User: The target is a MarR family transcriptional regulator, or possibly one domain of it, and the binder is a nanobody. How does the starting design sit on it?

Target: MGKNKRPADIYLRFLQLAEALRGLPALPSLDPLEDRILAFIARAGQEQQRLSVRDLMAQSEFGSPAMLHTRLKSMREKGWIVLADTEDPRRKQVELSQAAWLHFDKLSKCLVQATRDK

Starting nanobody: QVQLVESGGGLVQPRGSLRLSCAASGFTFDILNMSWYRQAPGKEREMVSTIFITDDDTNYSDSVKGRFTISRDNAKNTVYLHMNSLKPEDTAVYYCNARAAGESPWGQGTQVTVSS

Predicted structure:
Amino acid sequence: MGKNKRPADIYLRFLQLAEALRGLPALPSLDPLEDRILAFIARAGQEQQRLSVRDLMAQSEFGSPAMLHTRLKSMREKGWIVLADTEDPRRKQVELSQAAWLHFDKLSKCLVQATRDK
Amino acid sequence: QVQLVESGGGLVQPRGSLRLSCAASGFTFDILNMSWYRQAPGKEREMVSTIFITDDDTNYSDSVKGRFTISRDNAKNTVYLHMNSLKPEDTAVYYCNARAAGESPWGQGTQVTVSS
């Protein structure tokens, strides 16, 4: 961090760099509930926890089971998540897609650049 | 004032090679990445290749993977596109673009023509 800069300048610079990504191919936007669901799925993946649709339905904060299924279908169609096979063909694991991981990798580049001196 | 100046275009035979250069000057803001785009007559401008400044990570469109290489020289603020195994469908005006916080300047373009 530069000696003449406020800590907030790093975050604001990150926001500007992240906005610059909009000119590259990007996944379609998510609504606020979908963002919360995505964050939950991402945390499970970082903790190496397997996450089923049933596990997500157990989270009352995501609404009714019907609303959740609709949202998961939308998030899959937008390319944010995939349903992966497990050893039990009746149970699917919900995971971030490869495109979602690549998107977060690009955001991470913005974060790193925002912390560096120019 | 920010300027991007492309050079290296020209007429080339099929399966030939060509190297494009984009020299950048006057930058006052952070550059996230630099890219090559191309536009053939009657078509939309399309991304060809991108290089990220932080770590030199590269991306290529499917149509050029394995044939084109993007690179840069930090000391000279210059980005290159080395084009190999050229095909008539690579004929286009090639544009350099820099994506930066606040704006995304373009060069004027350089014509690449691959004879049929």

Expert: The predictions give it no reliable placement, so its contacts cannot be assigned. Every structure and binding outcome here comes from computation rather than experiment. Residues are numbered sequentially along each chain, not by an antibody scheme. Each variant is compared with the baseline, the best design so far.

User: The first variant has threonine in place of the nanobody's Asn33 in CDR1, with asparagine in place of Arg99 and histidine in place of Ala101 in CDR3. Would that likely compromise its hold on the target?

Expert: Yes, the predicted hold weakens. The placement remains uncertain, so contacts cannot explain why.

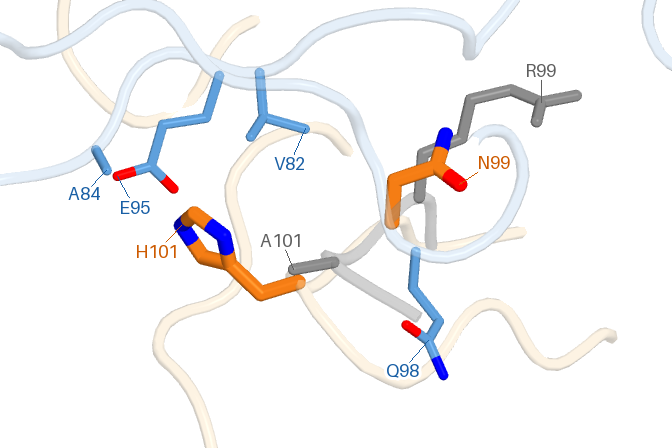
Histidine in place of Ala101 and asparagine in place of Arg99 (old side chains gray, new orange), with the old binder overlaid on the new pose near target Val82, Ala84, Glu95 and Gln98 (blue). In every panel, a dashed line is a polar contact in that particular model; some don't hold up in repeat predictions, and the text doesn't count them.

User: Does lysine in place of Asn59, in CDR2, hurt binding?

Expert: Yes, it is predicted to. It adds a positive charge, but without a dependable pose there is no telling what that charge meets.

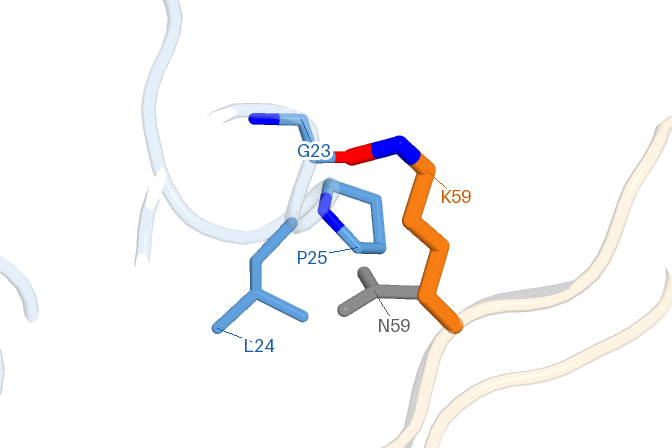
Lysine in place of Asn59, with the old binder overlaid on the new pose, near target Gly23, Leu24 and Pro25.

User: Gain, loss or no change from histidine in place of Asp30, in CDR1?

Expert: Essentially no predicted change, so the baseline stays. This variant does yield a pose, with His30 against the target's Arg13 and Gln113 and hydrogen-bonded to the backbone of Arg116, but those contacts bring no clear advantage.

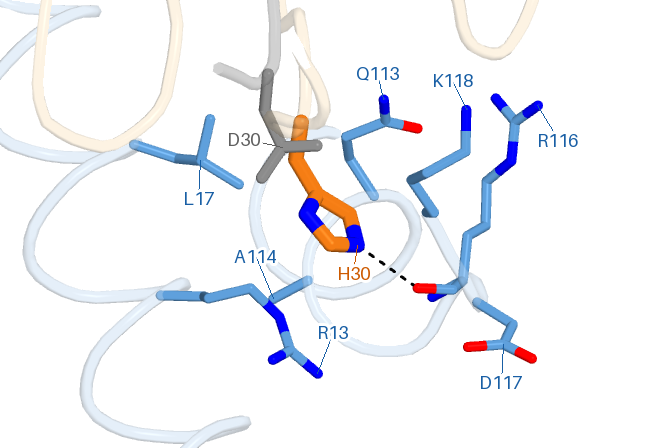
Histidine in place of Asp30, with target Arg13, Leu17, Gln113 and Arg116.

User: Would alanine in place of Leu32, also in CDR1, likely compromise the hold?

Expert: Yes, it probably loosens. Alanine offers less hydrophobic surface, though with neither design reliably placed, that explanation is a guess.

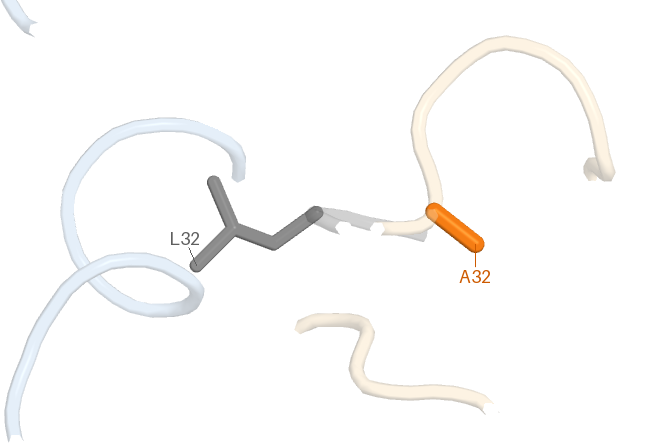
Alanine in place of Leu32, with the old binder overlaid on the new pose and no target residue close enough to draw.

User: Take phenylalanine in place of Leu32, with tryptophan in place of Phe52 and aspartate in place of Thr54 in CDR2. Does that hurt binding?

Expert: Yes, predicted binding falls. No trustworthy pose emerges, and the three mutations cannot be judged separately from this variant.

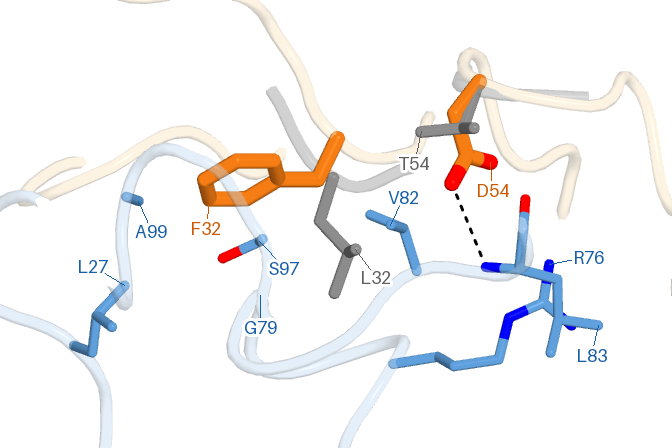
Phenylalanine in place of Leu32 and aspartate in place of Thr54, with the old binder overlaid on the new pose, near target Leu27, Arg76, Val82 and Leu83.

User: Gain, loss or no change from asparagine in place of Asp57, in CDR2, and methionine in place of Arg99?

Expert: A predicted loss. Each mutation removes a charge, but the binder is still unplaced, leaving the cause unclear.

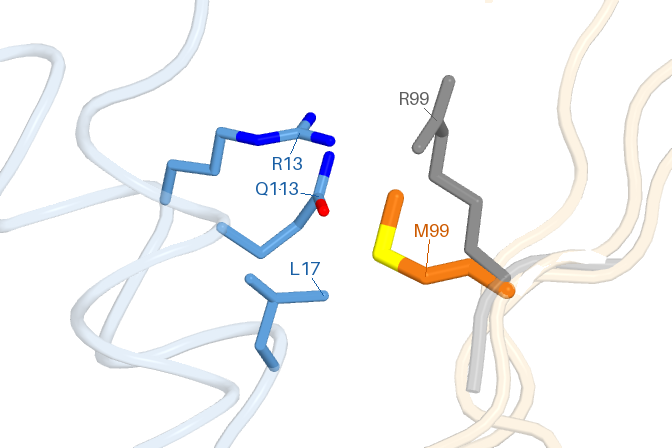
Methionine in place of Arg99, with the old binder overlaid on the new pose, near target Arg13, Leu17 and Gln113.

User: Would isoleucine in place of both Asp30 and Phe52, plus leucine in place of Arg99, likely compromise the hold?

Expert: Yes, it is expected to weaken. These aliphatic side chains produce no settled interface, and the starting design remains the baseline.

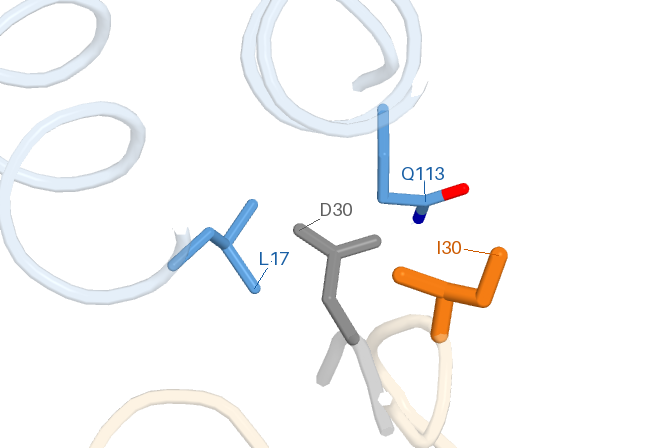
Isoleucine in place of Asp30, with the old binder overlaid on the new pose, near target Leu17 and Gln113.

User: Does tryptophan in place of Phe52, on its own, hurt binding?

Expert: No, it greatly helps predicted binding, and this becomes the baseline. The nanobody now has a defined pose, with Trp52 against the target's helical residues Leu21, Lys106 and Lys109. The larger ring plausibly covers both the leucine and the hydrocarbon stems of the lysines. The earlier variant containing Trp52 also changed positions 32 and 54, which suggests that one or both of those mutations cancel its benefit.

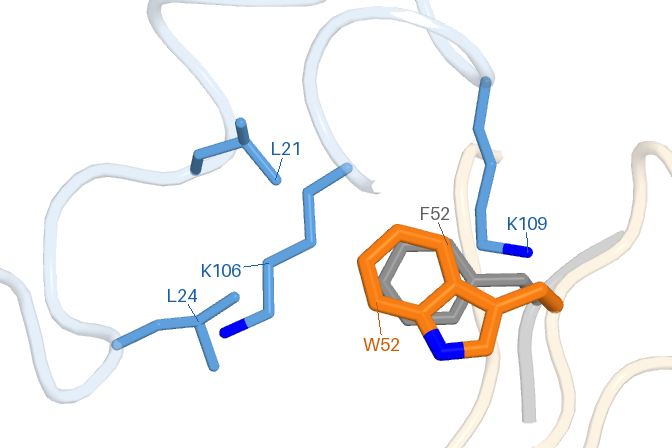
Tryptophan in place of Phe52, with target Leu21, Leu24, Lys106 and Lys109.

User: Next come serine in place of Phe29, valine in place of Thr54 and asparagine in place of Ser104. Phe29, in CDR1, grazes the target's Lys118, while Ser104, in CDR3, has no lasting contact. Thr54 rests against the target's Val112 and hydrogen-bonds to Gln113 and, through its own backbone, to Arg116. Gain, loss or no change?

Expert: A predicted gain, and all three are carried forward. Val54 gives up the hydrogen bond to Gln113, keeps the backbone bond, and nestles against Lys109, Val112, Gln113 and Arg116. Swapping a hydroxyl for a methyl may suit the nonpolar parts of those side chains. Ser29 and Asn104 make no stable contact, so valine is the likeliest contributor, though it is not tested alone.

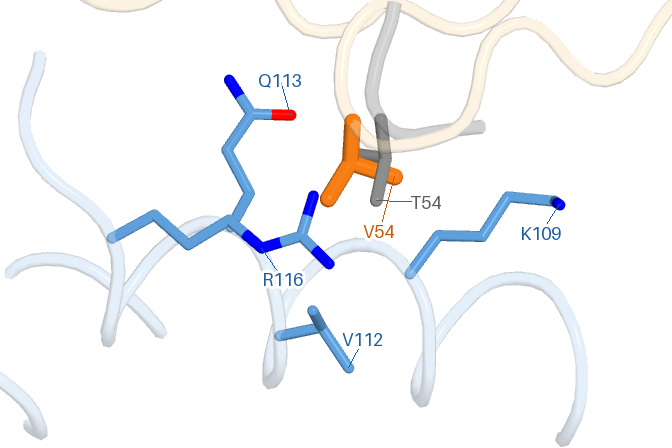
Valine in place of Thr54, with target Lys109, Val112, Gln113 and Arg116.

User: Would tyrosine in place of Val54, amid those four target residues, likely compromise the hold?

Expert: Yes, the predicted hold weakens sharply. Tyr54 retains Val112, Gln113 and the contacts with Arg116 but loses Lys109. Elsewhere, the binder's Asp30 stops resting against the target's Arg13. The ring is probably too bulky here and shifts the binder.

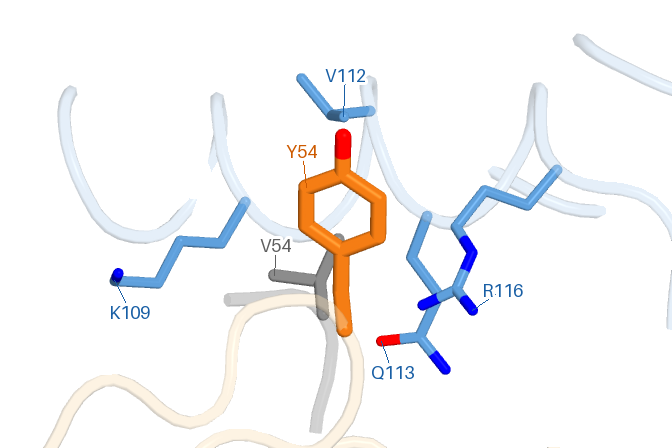
Tyrosine in place of Val54, with target Lys109, Val112, Gln113 and Arg116.

User: Does glutamine in place of that same Val54 hurt binding, when paired with phenylalanine in place of Ser29, which has no regular partner?

Expert: Yes, modelled binding drops. Phe29 again just brushes Lys118. Gln54 keeps Val112, Gln113 and the backbone bond, but no longer lies snugly against Lys109 or Arg116. A longer polar side chain seems to fit less well than valine, although Phe29 may share responsibility.

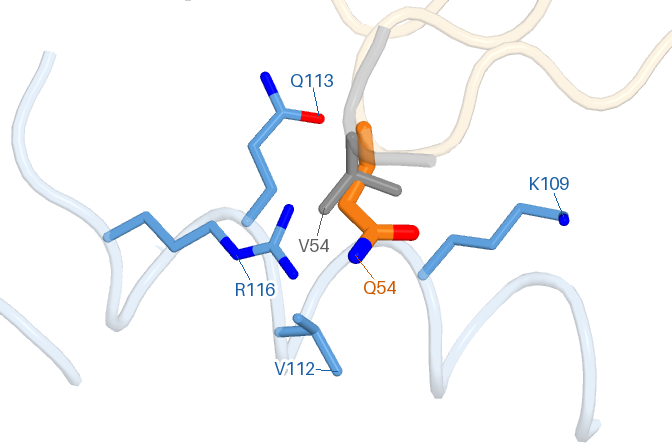
Glutamine in place of Val54, with target Lys109, Val112, Gln113 and Arg116.

User: Now combine glutamine in place of Val54 with tyrosine in place of Ala100 and leucine in place of Ala101. In CDR3, Ala100 skims the target's Ala20 and Ala101 sits against Gln16. Gain, loss or no change?

Expert: A large predicted loss, and the pose becomes unreliable. The previous variant keeps its pose with Gln54, so the larger CDR3 side chains may crowd the target's helix, but neither is isolated.

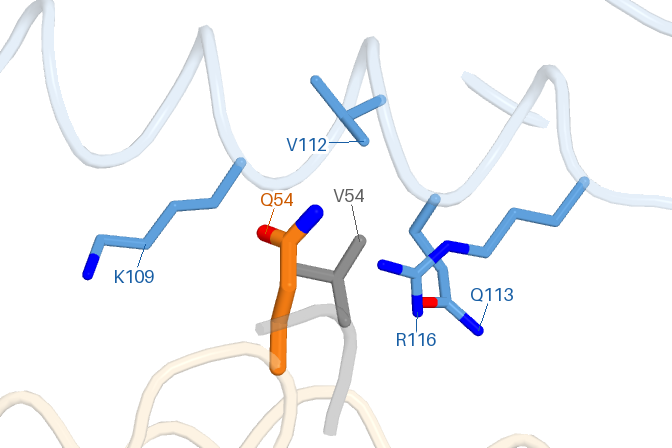
Glutamine in place of Val54, shown from this three-mutation variant with target Lys109, Val112, Gln113 and Arg116.

User: Neither Asn33 nor Met34 in CDR1 consistently reaches the target. Would leucine in place of Asn33 and isoleucine in place of Met34 likely compromise the hold?

Expert: Unlikely; the hold would probably tighten, and both join the baseline. Leu33 lightly touches the target's Leu24, Ile34 makes no steady contact, and the binder's Arg99 loses its packing against Ala20. These small shifts hardly explain the gain. A more hydrophobic edge or a better-supported loop is possible.

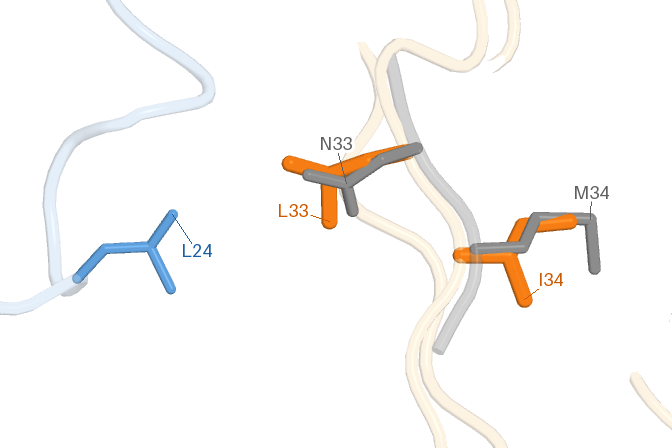
Leucine in place of Asn33 and isoleucine in place of Met34, with target Leu24.

User: Does proline in place of Leu33, with its light touch on Leu24, hurt binding?

Expert: Yes, severely, in the predictions. Pro33 grazes Leu21 instead, and Arg99 regains its packing against Ala20. The contacts change too little to account for this. Proline restricts the backbone and lacks an amide hydrogen, so it may distort CDR1.

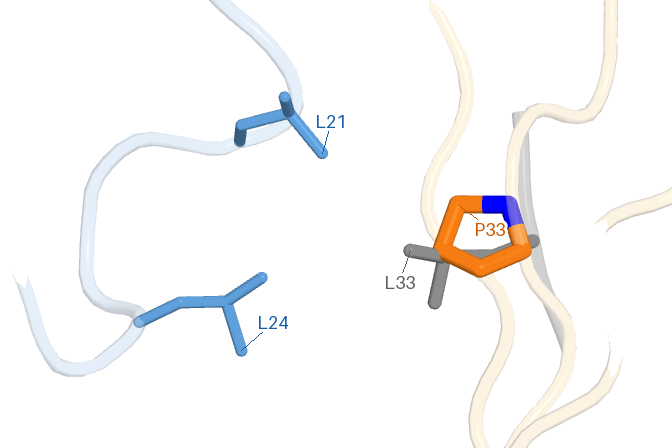
Proline in place of Leu33, with target Leu21 and Leu24.

User: Consider valine in place of Ile31, tyrosine in place of Leu33 and glycine in place of Arg99. Ile31, in CDR1, hydrogen-bonds through its backbone to the target's Gln113, and Leu33 brushes Leu24. Arg99 lies against Leu24 and hydrogen-bonds to the backbone of Ala20 and Arg22. Gain, loss or no change?

Expert: Little predicted change, so the baseline stays. Val31 keeps the backbone bond. Gly99 merely skims Ala20, but Tyr33 now bonds to that residue's backbone and leans on Leu24. The binder also gains a hydrogen bond from Tyr37 to the backbone of Gly23, and contacts from Met47 to Pro25 and from Trp52 to Leu24. These additions seem to offset the missing arginine.

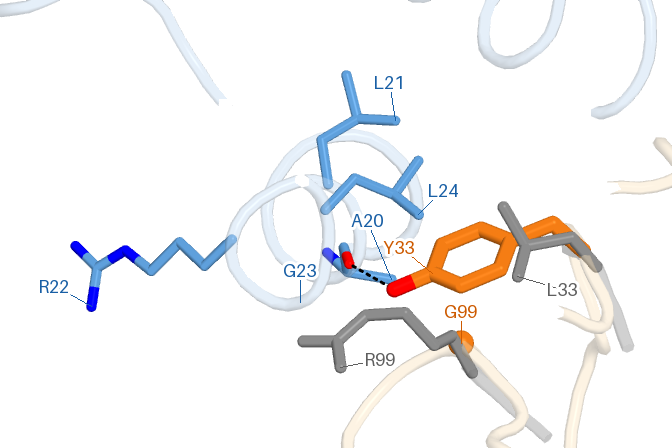
Glycine in place of Arg99 and tyrosine in place of Leu33, with target Ala20, Arg22, Gly23 and Leu24.

User: Ile31 has that bond to Gln113, and Leu32 sits against the target's Leu17, Leu21 and Cys110. Would glutamine in place of Ile31 and valine in place of Leu32 likely compromise the hold?

Expert: Yes, the predicted hold weakens greatly, and no dependable pose remains. Valine may be too short to fill that hydrophobic patch, consistent with the earlier loss from alanine, though Gln31 could also contribute.

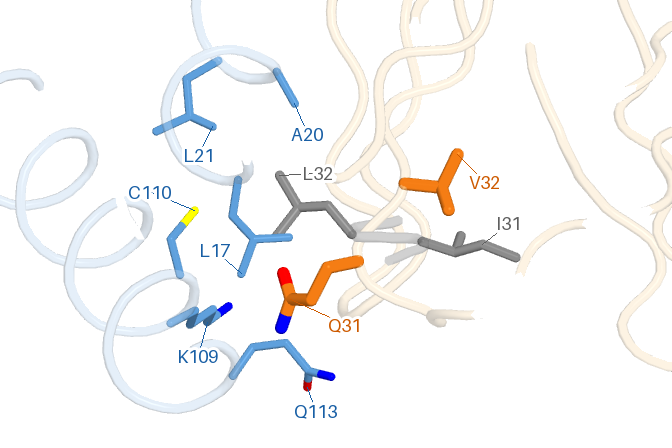
Glutamine in place of Ile31 and valine in place of Leu32, with target Leu17, Leu21, Cys110 and Gln113.

User: Which design comes out best, and what does this target want from a binder?

Expert: The best carries Ser29, Leu33, Ile34, Trp52, Val54 and Asn104. It is predicted to bind far better than the start, with moderate confidence in its interface.

Final nanobody: QVQLVESGGGLVQPRGSLRLSCAASGFTSDILLISWYRQAPGKEREMVSTIWIVDDDTNYSDSVKGRFTISRDNAKNTVYLHMNSLKPEDTAVYYCNARAAGENPWGQGTQVTVSS

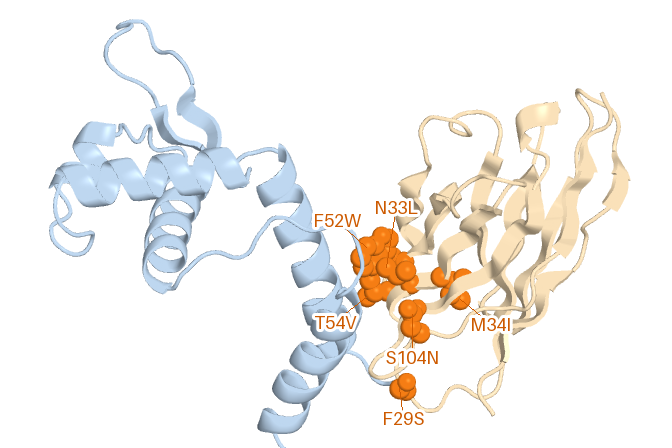
The whole final complex, with the target pale blue, the binder pale orange and side chains that differ from the start as orange spheres.

The predictions favor a hydrophobic center on the target's helices. Tryptophan at binder position 52, the clearest single gain, covers Leu21, Lys106 and Lys109. Leucine at 32 meets Leu17, Leu21 and Cys110, and a compact nonpolar residue at 54 fits among Lys109, Val112, Gln113 and Arg116.

Around that center, the modelled interface pairs acidic binder residues with basic target ones: Asp30 with Arg13, and Asp55 and Asp57 with Lys109. The backbones of binder residues 31 and 54 bond to Gln113 and Arg116, respectively. The binder's Arg99 bonds to the target backbone at Ala20 and Arg22, though a variant with Tyr33 does about as well without it. Small Ala101 sits against the target's Gln16.

The predictions argue against tyrosine at 54, proline at 33 and alanine at 32. Less certainly, because they come alongside other mutations, they disfavor glutamine or aspartate at 54, valine or phenylalanine at 32, glutamine at 31, and bulky side chains at 100 and 101.